Engineer: The target is the FAD-binding domain of Dictyostelium discoideum NADH-cytochrome b5 reductase 1: QEYRKFQLKEKFIVNHNTRIFRFALPNEDDILGLPIGQHISLRAVVGGKEVYRPYTPISSDEERGYFDLLIKVYEKGAMSGYVDNMFIGDSIEVKGPKGKFNYQ

The starting nanobody is: EVQLVESGGGLVKPGGSLRLSCAASGFAVGDNNMAWFRQAPGKEREFVSAIKWSGTTYYADSVKGRFTISRDNAKNSLYLQMNSLRAEDTAVYYCAAKISEPYRGGIYRVKEYWGQGTLVTVSS

A model of the two together, with the target as the first chain:
């Protein structure tokens, strides 16, 4: 279905291998609208190959303008390494459940 | 106070070389992840090269084999050696640092600091 780009807004270090990545939604009043129990899918090109990984955001719809991903960074993890190397303002492609996001 | 000051930009002919410098203050270059970015007129800022606190280096595909990132921890400085320059390398080059600071509850926030940039023009 359709992937959309979201900019990295903030990064938090939880411990030696775990980070929280905060991504901006298009408008500061938006909520992600992800149904309970569902996940989003990230897509990136790492080493010339497309990599896809599902994540469940740790933020709730009460948090407007962004969503947060808690990611454990593995030494040889393609997606987790890619995201950990992002700078603020870099974008990553994300697809919601059934290939769509339901902004509100 | 964290500061990053770039220097070494200028006018150079295609095929030429330049060495950019970034003098850092308020933190240790060797303890933090450092990077170079560039922005050409009318284009988005793009990644050029990075050096992690561990010493591991990364390069954009467009500059691999031509550019070399390095640092001098004693001078607290970051460098970018640019060889075989091309017209498409014309841009303002920025030094950047990722610095972790306490946030709360044992969690750290990553803050990014940027220099003001130095202009590199590659032209006949």
């Amino acid at each position: 279905q359709e992937y959309r780009k979201f900019q990295l807004k903030e990064k938090f270090i939880v411990n030696h291998n775990t980070r929280i990545f905060r991504f901006a939604l298009p408008n500061e009043d938006d909520i992600l609208g992800l149904p309970i129990g569902q996940h989003i899918s990230l897509r990136a090109v790492v080493g010339g190959k497309e990599v896809y990984r599902p994540y469940t955001p740790i933020s709730s719809d009460e948090e407007r303008g962004y969503f947060d991903l808690l990611i454990k960074v593995y030494e040889k993890g393609a997606m987790s390494g890619y995201v950990d190397n992002m700078f603020i303002g870099d974008s990553i492609e994300v697809k919601g459940p059934k290939g769509k996001f339901n902004y509100q | 106070e964290v500061q990053l000051v770039e220097s070494g930009g200028g006018l150079v002919k295609p095929g030429g070389s330049l060495r950019l410098s970034c003098a850092a203050s308020g933190f240790a270059v060797g303890d933090n992840n450092m990077a170079w970015f560039r922005q050409a007129p009318g284009k988005e800022r793009e990644f050029v090269s990075a050096i992690k606190w561990s010493g591991t280096t990364y390069y954009a595909d467009s500059v691999k084999g031509r550019f070399t990132i390095s640092r001098d921890n004693a001078k607290n400085s970051l460098y970018l050696q640019m060889n075989s320059l091309r017209a498409e390398d014309t841009a303002v080059y920025y030094c950047a640092a990722k610095i972790s600071e306490p946030y709360r509850g044992g969690i750290y926030r990553v803050k990014e600091y940027w220099g003001q940039g130095t202009l590199v023009t590659v032209s006949s």

Analyst: All structures and outcomes here are computed predictions, with no experimental confirmation.

Engineer: Numbering each chain sequentially, does the binder gain or lose affinity with Y103->K and I107->V?

Analyst: It loses predicted affinity against the start. Both original CDR3 side chains rest against target F12, and the variant has no reliable pose. Lysine and the smaller valine may cover that aromatic ring less well.

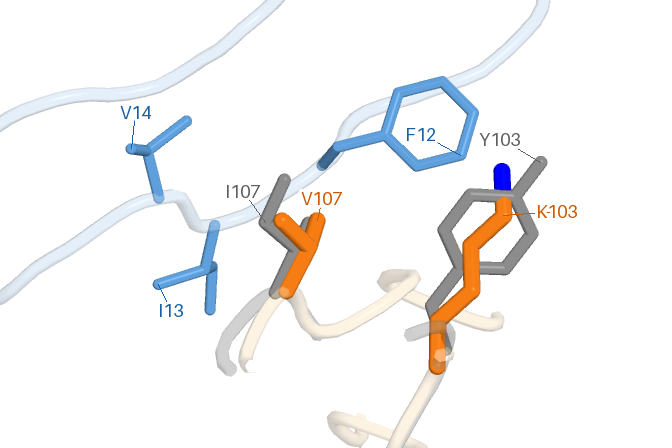
Y103->K and I107->V are shown with old side chains gray, new ones orange, and target F12, I13 and V14 blue. The close-ups each come from a single predicted structure, whose polar contacts are dashed; the text counts only contacts that most of the models share.

Engineer: Could G106->L boost binding?

Analyst: No, predicted binding falls. G106 in CDR3 only grazes target I13 and V14, and with leucine the binder's placement becomes uncertain. The loop may need glycine's small size or backbone freedom.

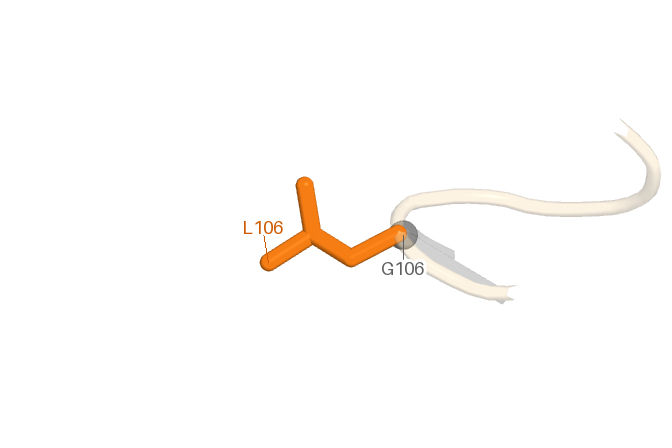
The binder's G106->L replacement is shown close up.

Engineer: Could R109->Q with V110->I weaken the interaction?

Analyst: Yes, it is predicted to. In CDR3, R109 forms a salt bridge with target E10 and lies against F12, while V110 contacts target K11 and I13. No dependable pose remains. Glutamine lacks the charge and isoleucine may crowd the strand, so either could be responsible.

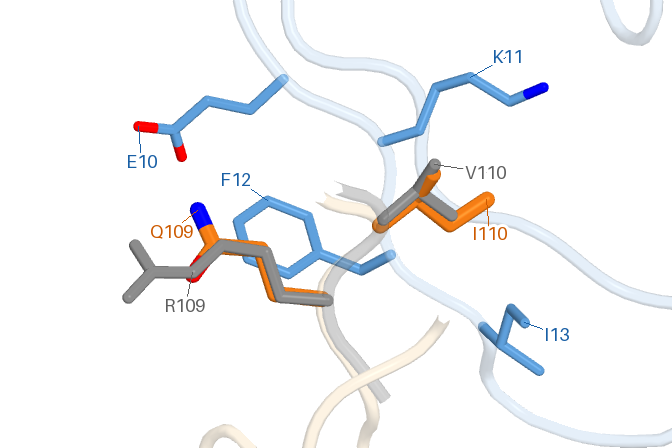
R109->Q and V110->I appear with target E10, K11, F12 and I13.

Engineer: Does Y103->W with Y108->A gain or lose affinity?

Analyst: It loses modelled affinity, and docking becomes uncertain. Y103 touches target F12, while Y108 makes a backbone hydrogen bond with target I13. Alanine could keep that bond, so the cost may lie in loop support or in tryptophan's bulk.

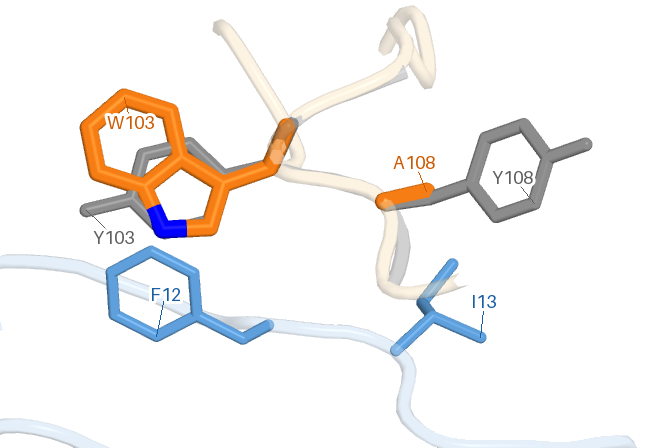
Y103->W and Y108->A appear beside target F12 and I13.

Engineer: Could R109->N with E112->V strengthen binding?

Analyst: No, binding is expected to drop, with no clear pose. Asparagine cannot reproduce the salt bridge to target E10. E112 in CDR3 lies against target F87 and I88 and hydrogen-bonds to the I88 backbone, which a valine side chain cannot do. Either loss could matter.

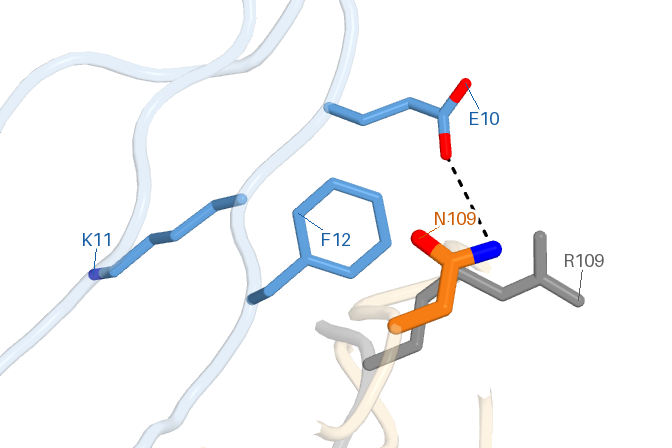
R109->N is shown with target E10, K11 and F12.

Engineer: Could K52->S with I107->Y weaken the interaction?

Analyst: Yes, the modelled interaction weakens and its geometry is unresolved. K52 in CDR2 hydrogen-bonds to target N85, which serine may be too short to reach. Tyrosine may also fit less well than isoleucine against target F12.

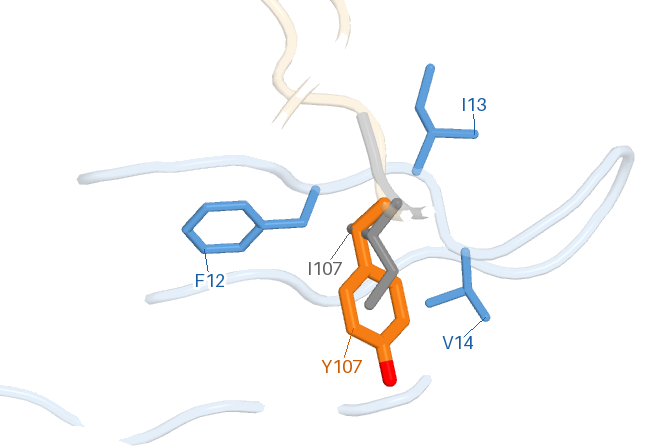
I107->Y is drawn with target F12, I13 and V14.

Engineer: Is affinity gained or lost with Y103->W and E112->Y?

Analyst: Predicted affinity is lost, and no trustworthy pose emerges. Both replacements add bulk at existing contacts, Y103 with target F12 and E112 with target F87 and I88, so crowding is plausible.

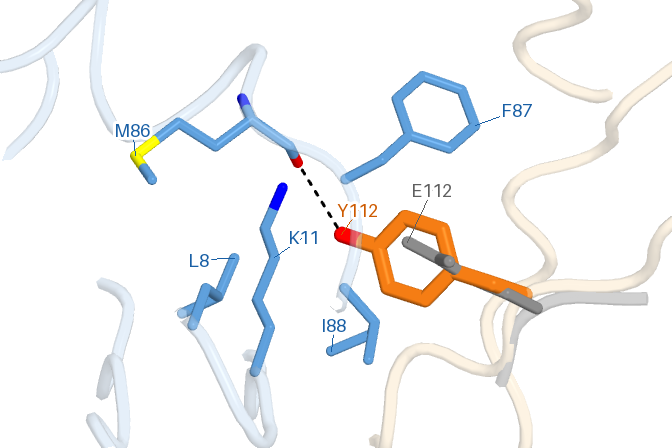
E112->Y appears with target L8, K11, M86, F87 and I88.

Engineer: Could E112->Y boost binding when paired with Y58->Q instead?

Analyst: No, computed binding falls again, without a settled pose. Y58 in CDR2 has no stable target contact, so I suspect the loss of glutamate's bond to the target I88 backbone, though this trial does not isolate it.

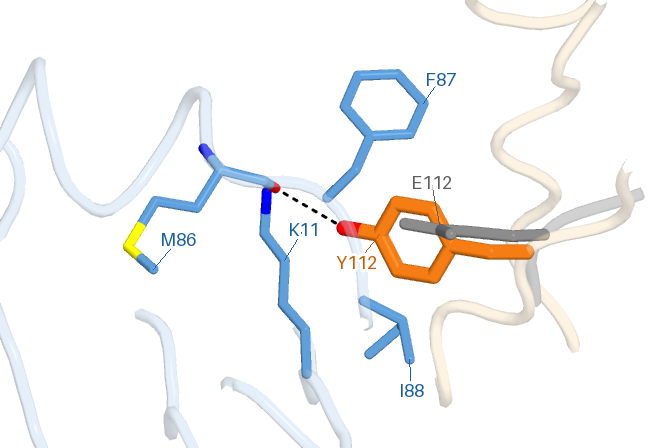
E112->Y is shown beside target K11, M86, F87 and I88.

Engineer: Could Y58->F alone weaken the interaction?

Analyst: Unlikely; it is predicted to stay similar. Neither ring holds a lasting contact with the target, so the hydroxyl seems dispensable. The start remains the running best.

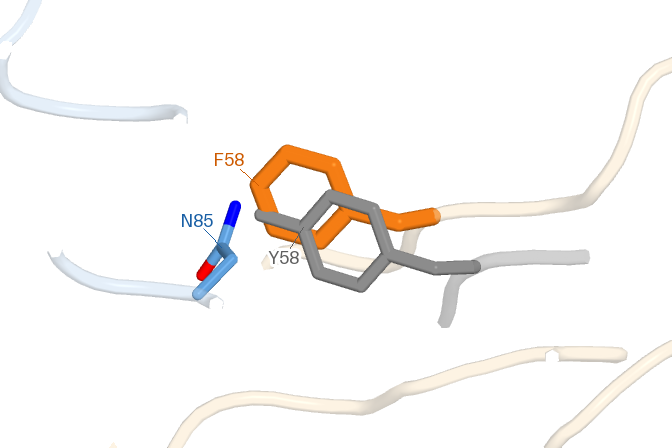
Y58->F is drawn with target N85.

Engineer: Does Y103->A with I107->Y gain or lose affinity?

Analyst: It loses predicted affinity and cannot be placed with confidence. Both original residues cover target F12. Alanine removes a ring, and adding one at binder position 107 apparently does not compensate.

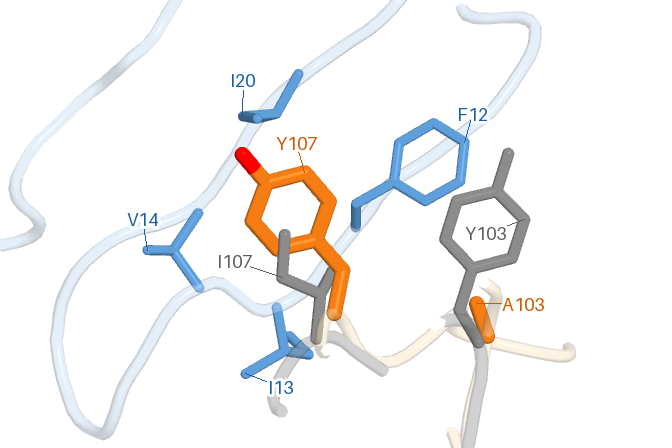
Y103->A and I107->Y appear with target F12, I13, V14 and I20.

Engineer: Could A35->I with E112->F boost binding?

Analyst: No, modelled binding declines and the pose is doubtful. A35 in CDR1 just brushes target F87, where isoleucine may not have room. Phenylalanine also lacks a group to replace E112's hydrogen bond to target I88.

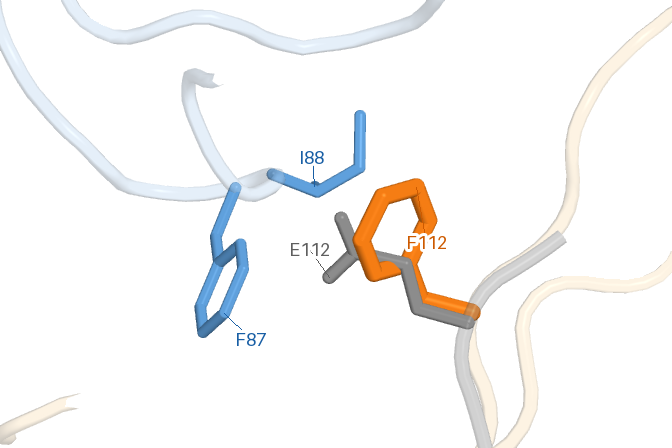
E112->F is shown with target F87 and I88.

Engineer: Could Y108->I with V110->E weaken the interaction?

Analyst: Yes, it is expected to, leaving no reliable arrangement. Y108 and V110 pair backbone to backbone with target I13 and K11, respectively. Glutamate might attract K11, but it favors strands less than valine and may suit the nonpolar I13 poorly.

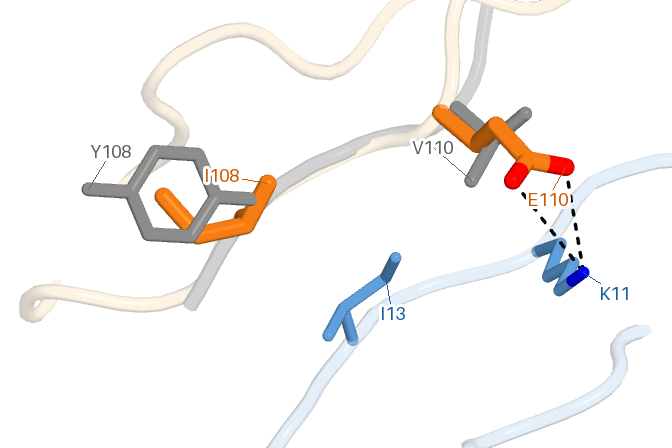
Y108->I and V110->E appear beside target K11 and I13.

Engineer: Does W53->A with Y58->L gain or lose affinity?

Analyst: It gains predicted affinity and becomes the running best. Neither original CDR2 ring engages the target steadily. A53 does not either, and L58 only skims target N85. Shedding bulk may help the loop settle, but the contacts do not explain the gain.

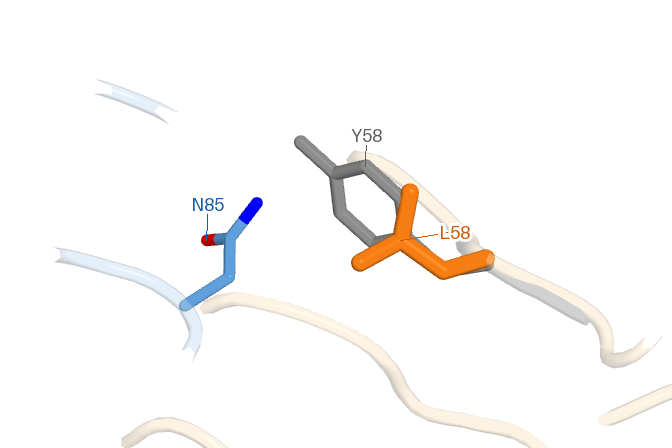
Y58->L is shown with target N85.

Engineer: Could adding S100->A and I107->L boost binding?

Analyst: Yes, predicted binding improves, and both carry forward. Binder position 100 in CDR3 grazes target I13 before and after, while position 107 shifts from target F12 to V14. Leucine may suit that nonpolar neighbor, but either replacement could supply the gain.

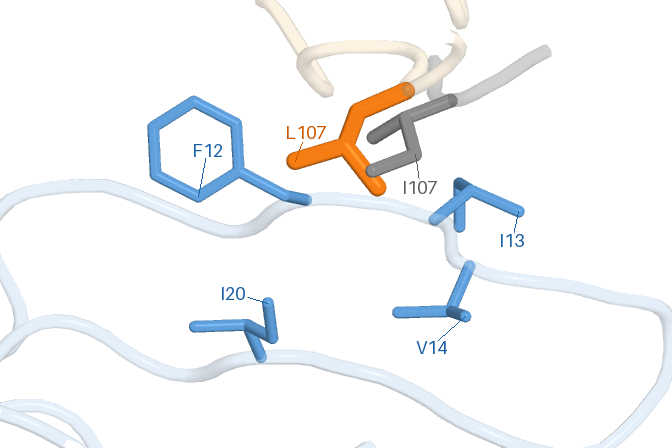
I107->L appears with target F12, I13, V14 and I20.

Engineer: Could L107->F with Y108->N weaken the interaction?

Analyst: Yes, the predicted loss is large, and no credible pose remains. Phenylalanine may be too bulky where leucine meets target V14. Asparagine may also disfavor the extended backbone that pairs with target I13.

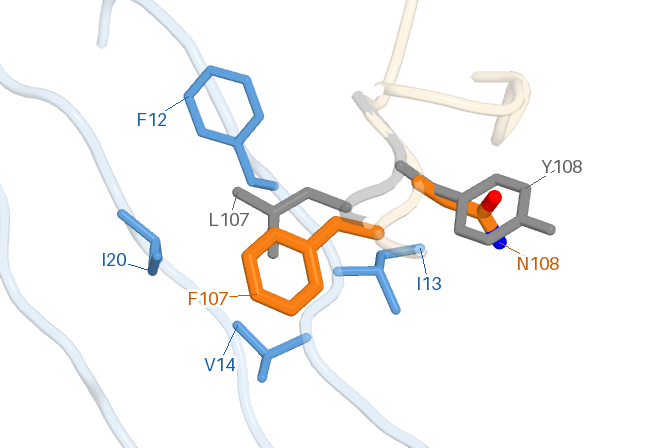
L107->F and Y108->N are drawn with target F12, I13, V14 and I20.

Engineer: Is affinity gained or lost with L58->Q and L107->I?

Analyst: Neither; predicted affinity is about the same, so the running best keeps both leucines. Q58 turns a faint contact with target N85 into a hydrogen bond, while I107 returns from target V14 to F12. Both replacements may be neutral, or they may offset each other.

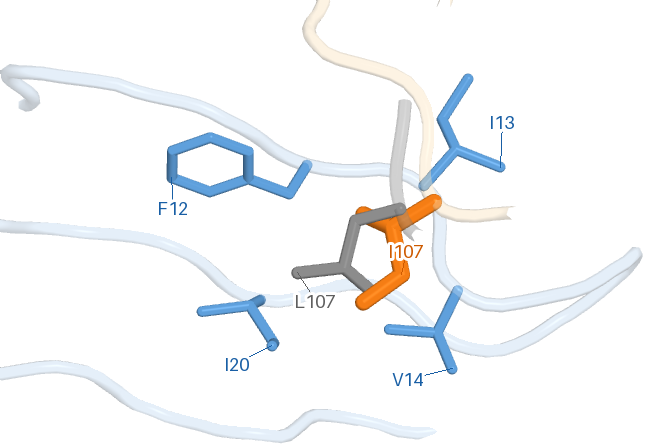
L107->I is shown with target F12, I13, V14 and I20.

Engineer: Could N33->T boost binding?

Analyst: Yes, predicted binding rises greatly, giving a new running best. Neither residue at this CDR1 position keeps a target contact. Elsewhere, binder L58 now settles against target N85, while framework R45 loses a salt bridge with target D90 and framework W114 leaves target F87. The effect seems indirect, perhaps through loop shape, and these contacts do not explain its size.

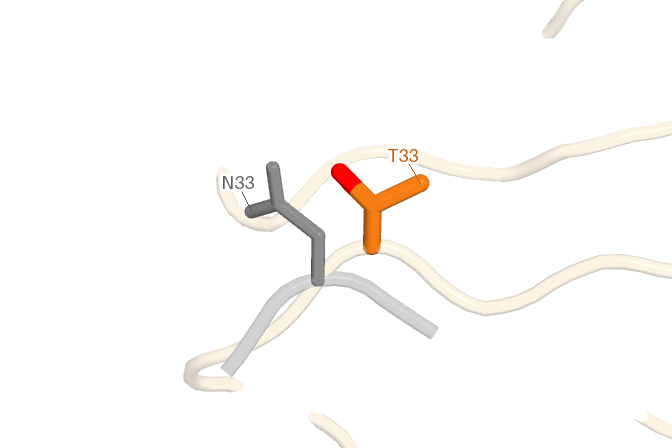
The binder's N33->T replacement is shown close up.

Engineer: Could R109->L with E112->L weaken the interaction?

Analyst: Yes, the modelled interaction weakens sharply. L109 still touches target F12 but loses the E10 salt bridge. L112 keeps target F87 but loses both packing and hydrogen bonding with I88. Binder F47 gains contact with target F87, while L58 stops packing against target N85. This suggests nonpolar contact cannot replace the two polar links, though their shares are unknown.

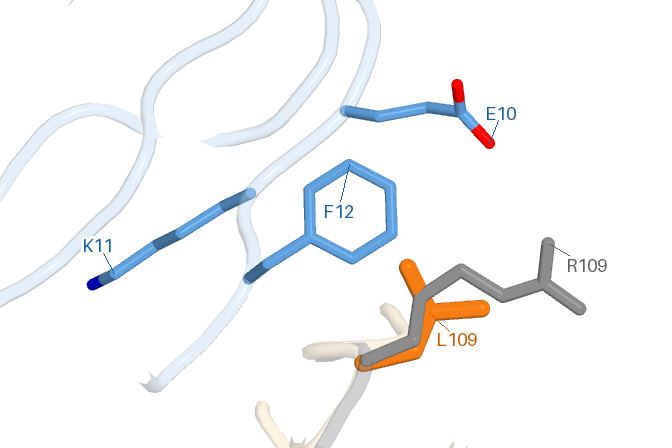
R109->L appears with target E10, K11 and F12.

Engineer: Which design is best overall?

Analyst: The one carrying N33->T, W53->A, Y58->L, S100->A and I107->L, which has a confidently modelled interface and far better predicted binding than the start: EVQLVESGGGLVKPGGSLRLSCAASGFAVGDNTMAWFRQAPGKEREFVSAIKASGTTLYADSVKGRFTISRDNAKNSLYLQMNSLRAEDTAVYYCAAKIAEPYRGGLYRVKEYWGQGTLVTVSS

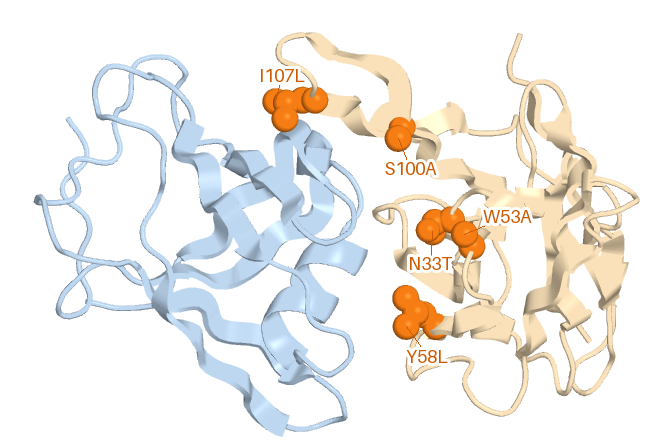
The whole complex shows the target pale blue, the binder pale orange, and side chains that differ from the start as orange spheres.

Engineer: What does this target want from a binder?

Analyst: The predictions favor holding two patches. Along the target strand from E10 to V14, binder Y108 and V110 pair through their backbones, with the compact valine also resting on target K11 and I13. Binder Y103 offers a ring to target F12, R109 a positive charge to target E10, and position 107 a medium aliphatic side chain to target V14 or F12.

At target D84 to I88, binder A35, F37, K98 and E112 surround target F87. Long polar side chains add hydrogen bonds, from K98 and E112 to the target backbone and from K52 to target N85, which L58 also touches. Away from direct contact, threonine is favored at binder position 33.

The predictions disfavor leucine at binder position 106. They also disfavor variants that remove the charge at 109 or 112, put a ring at 107, or replace Y103, Y108 or V110, although that evidence comes entirely from paired replacements.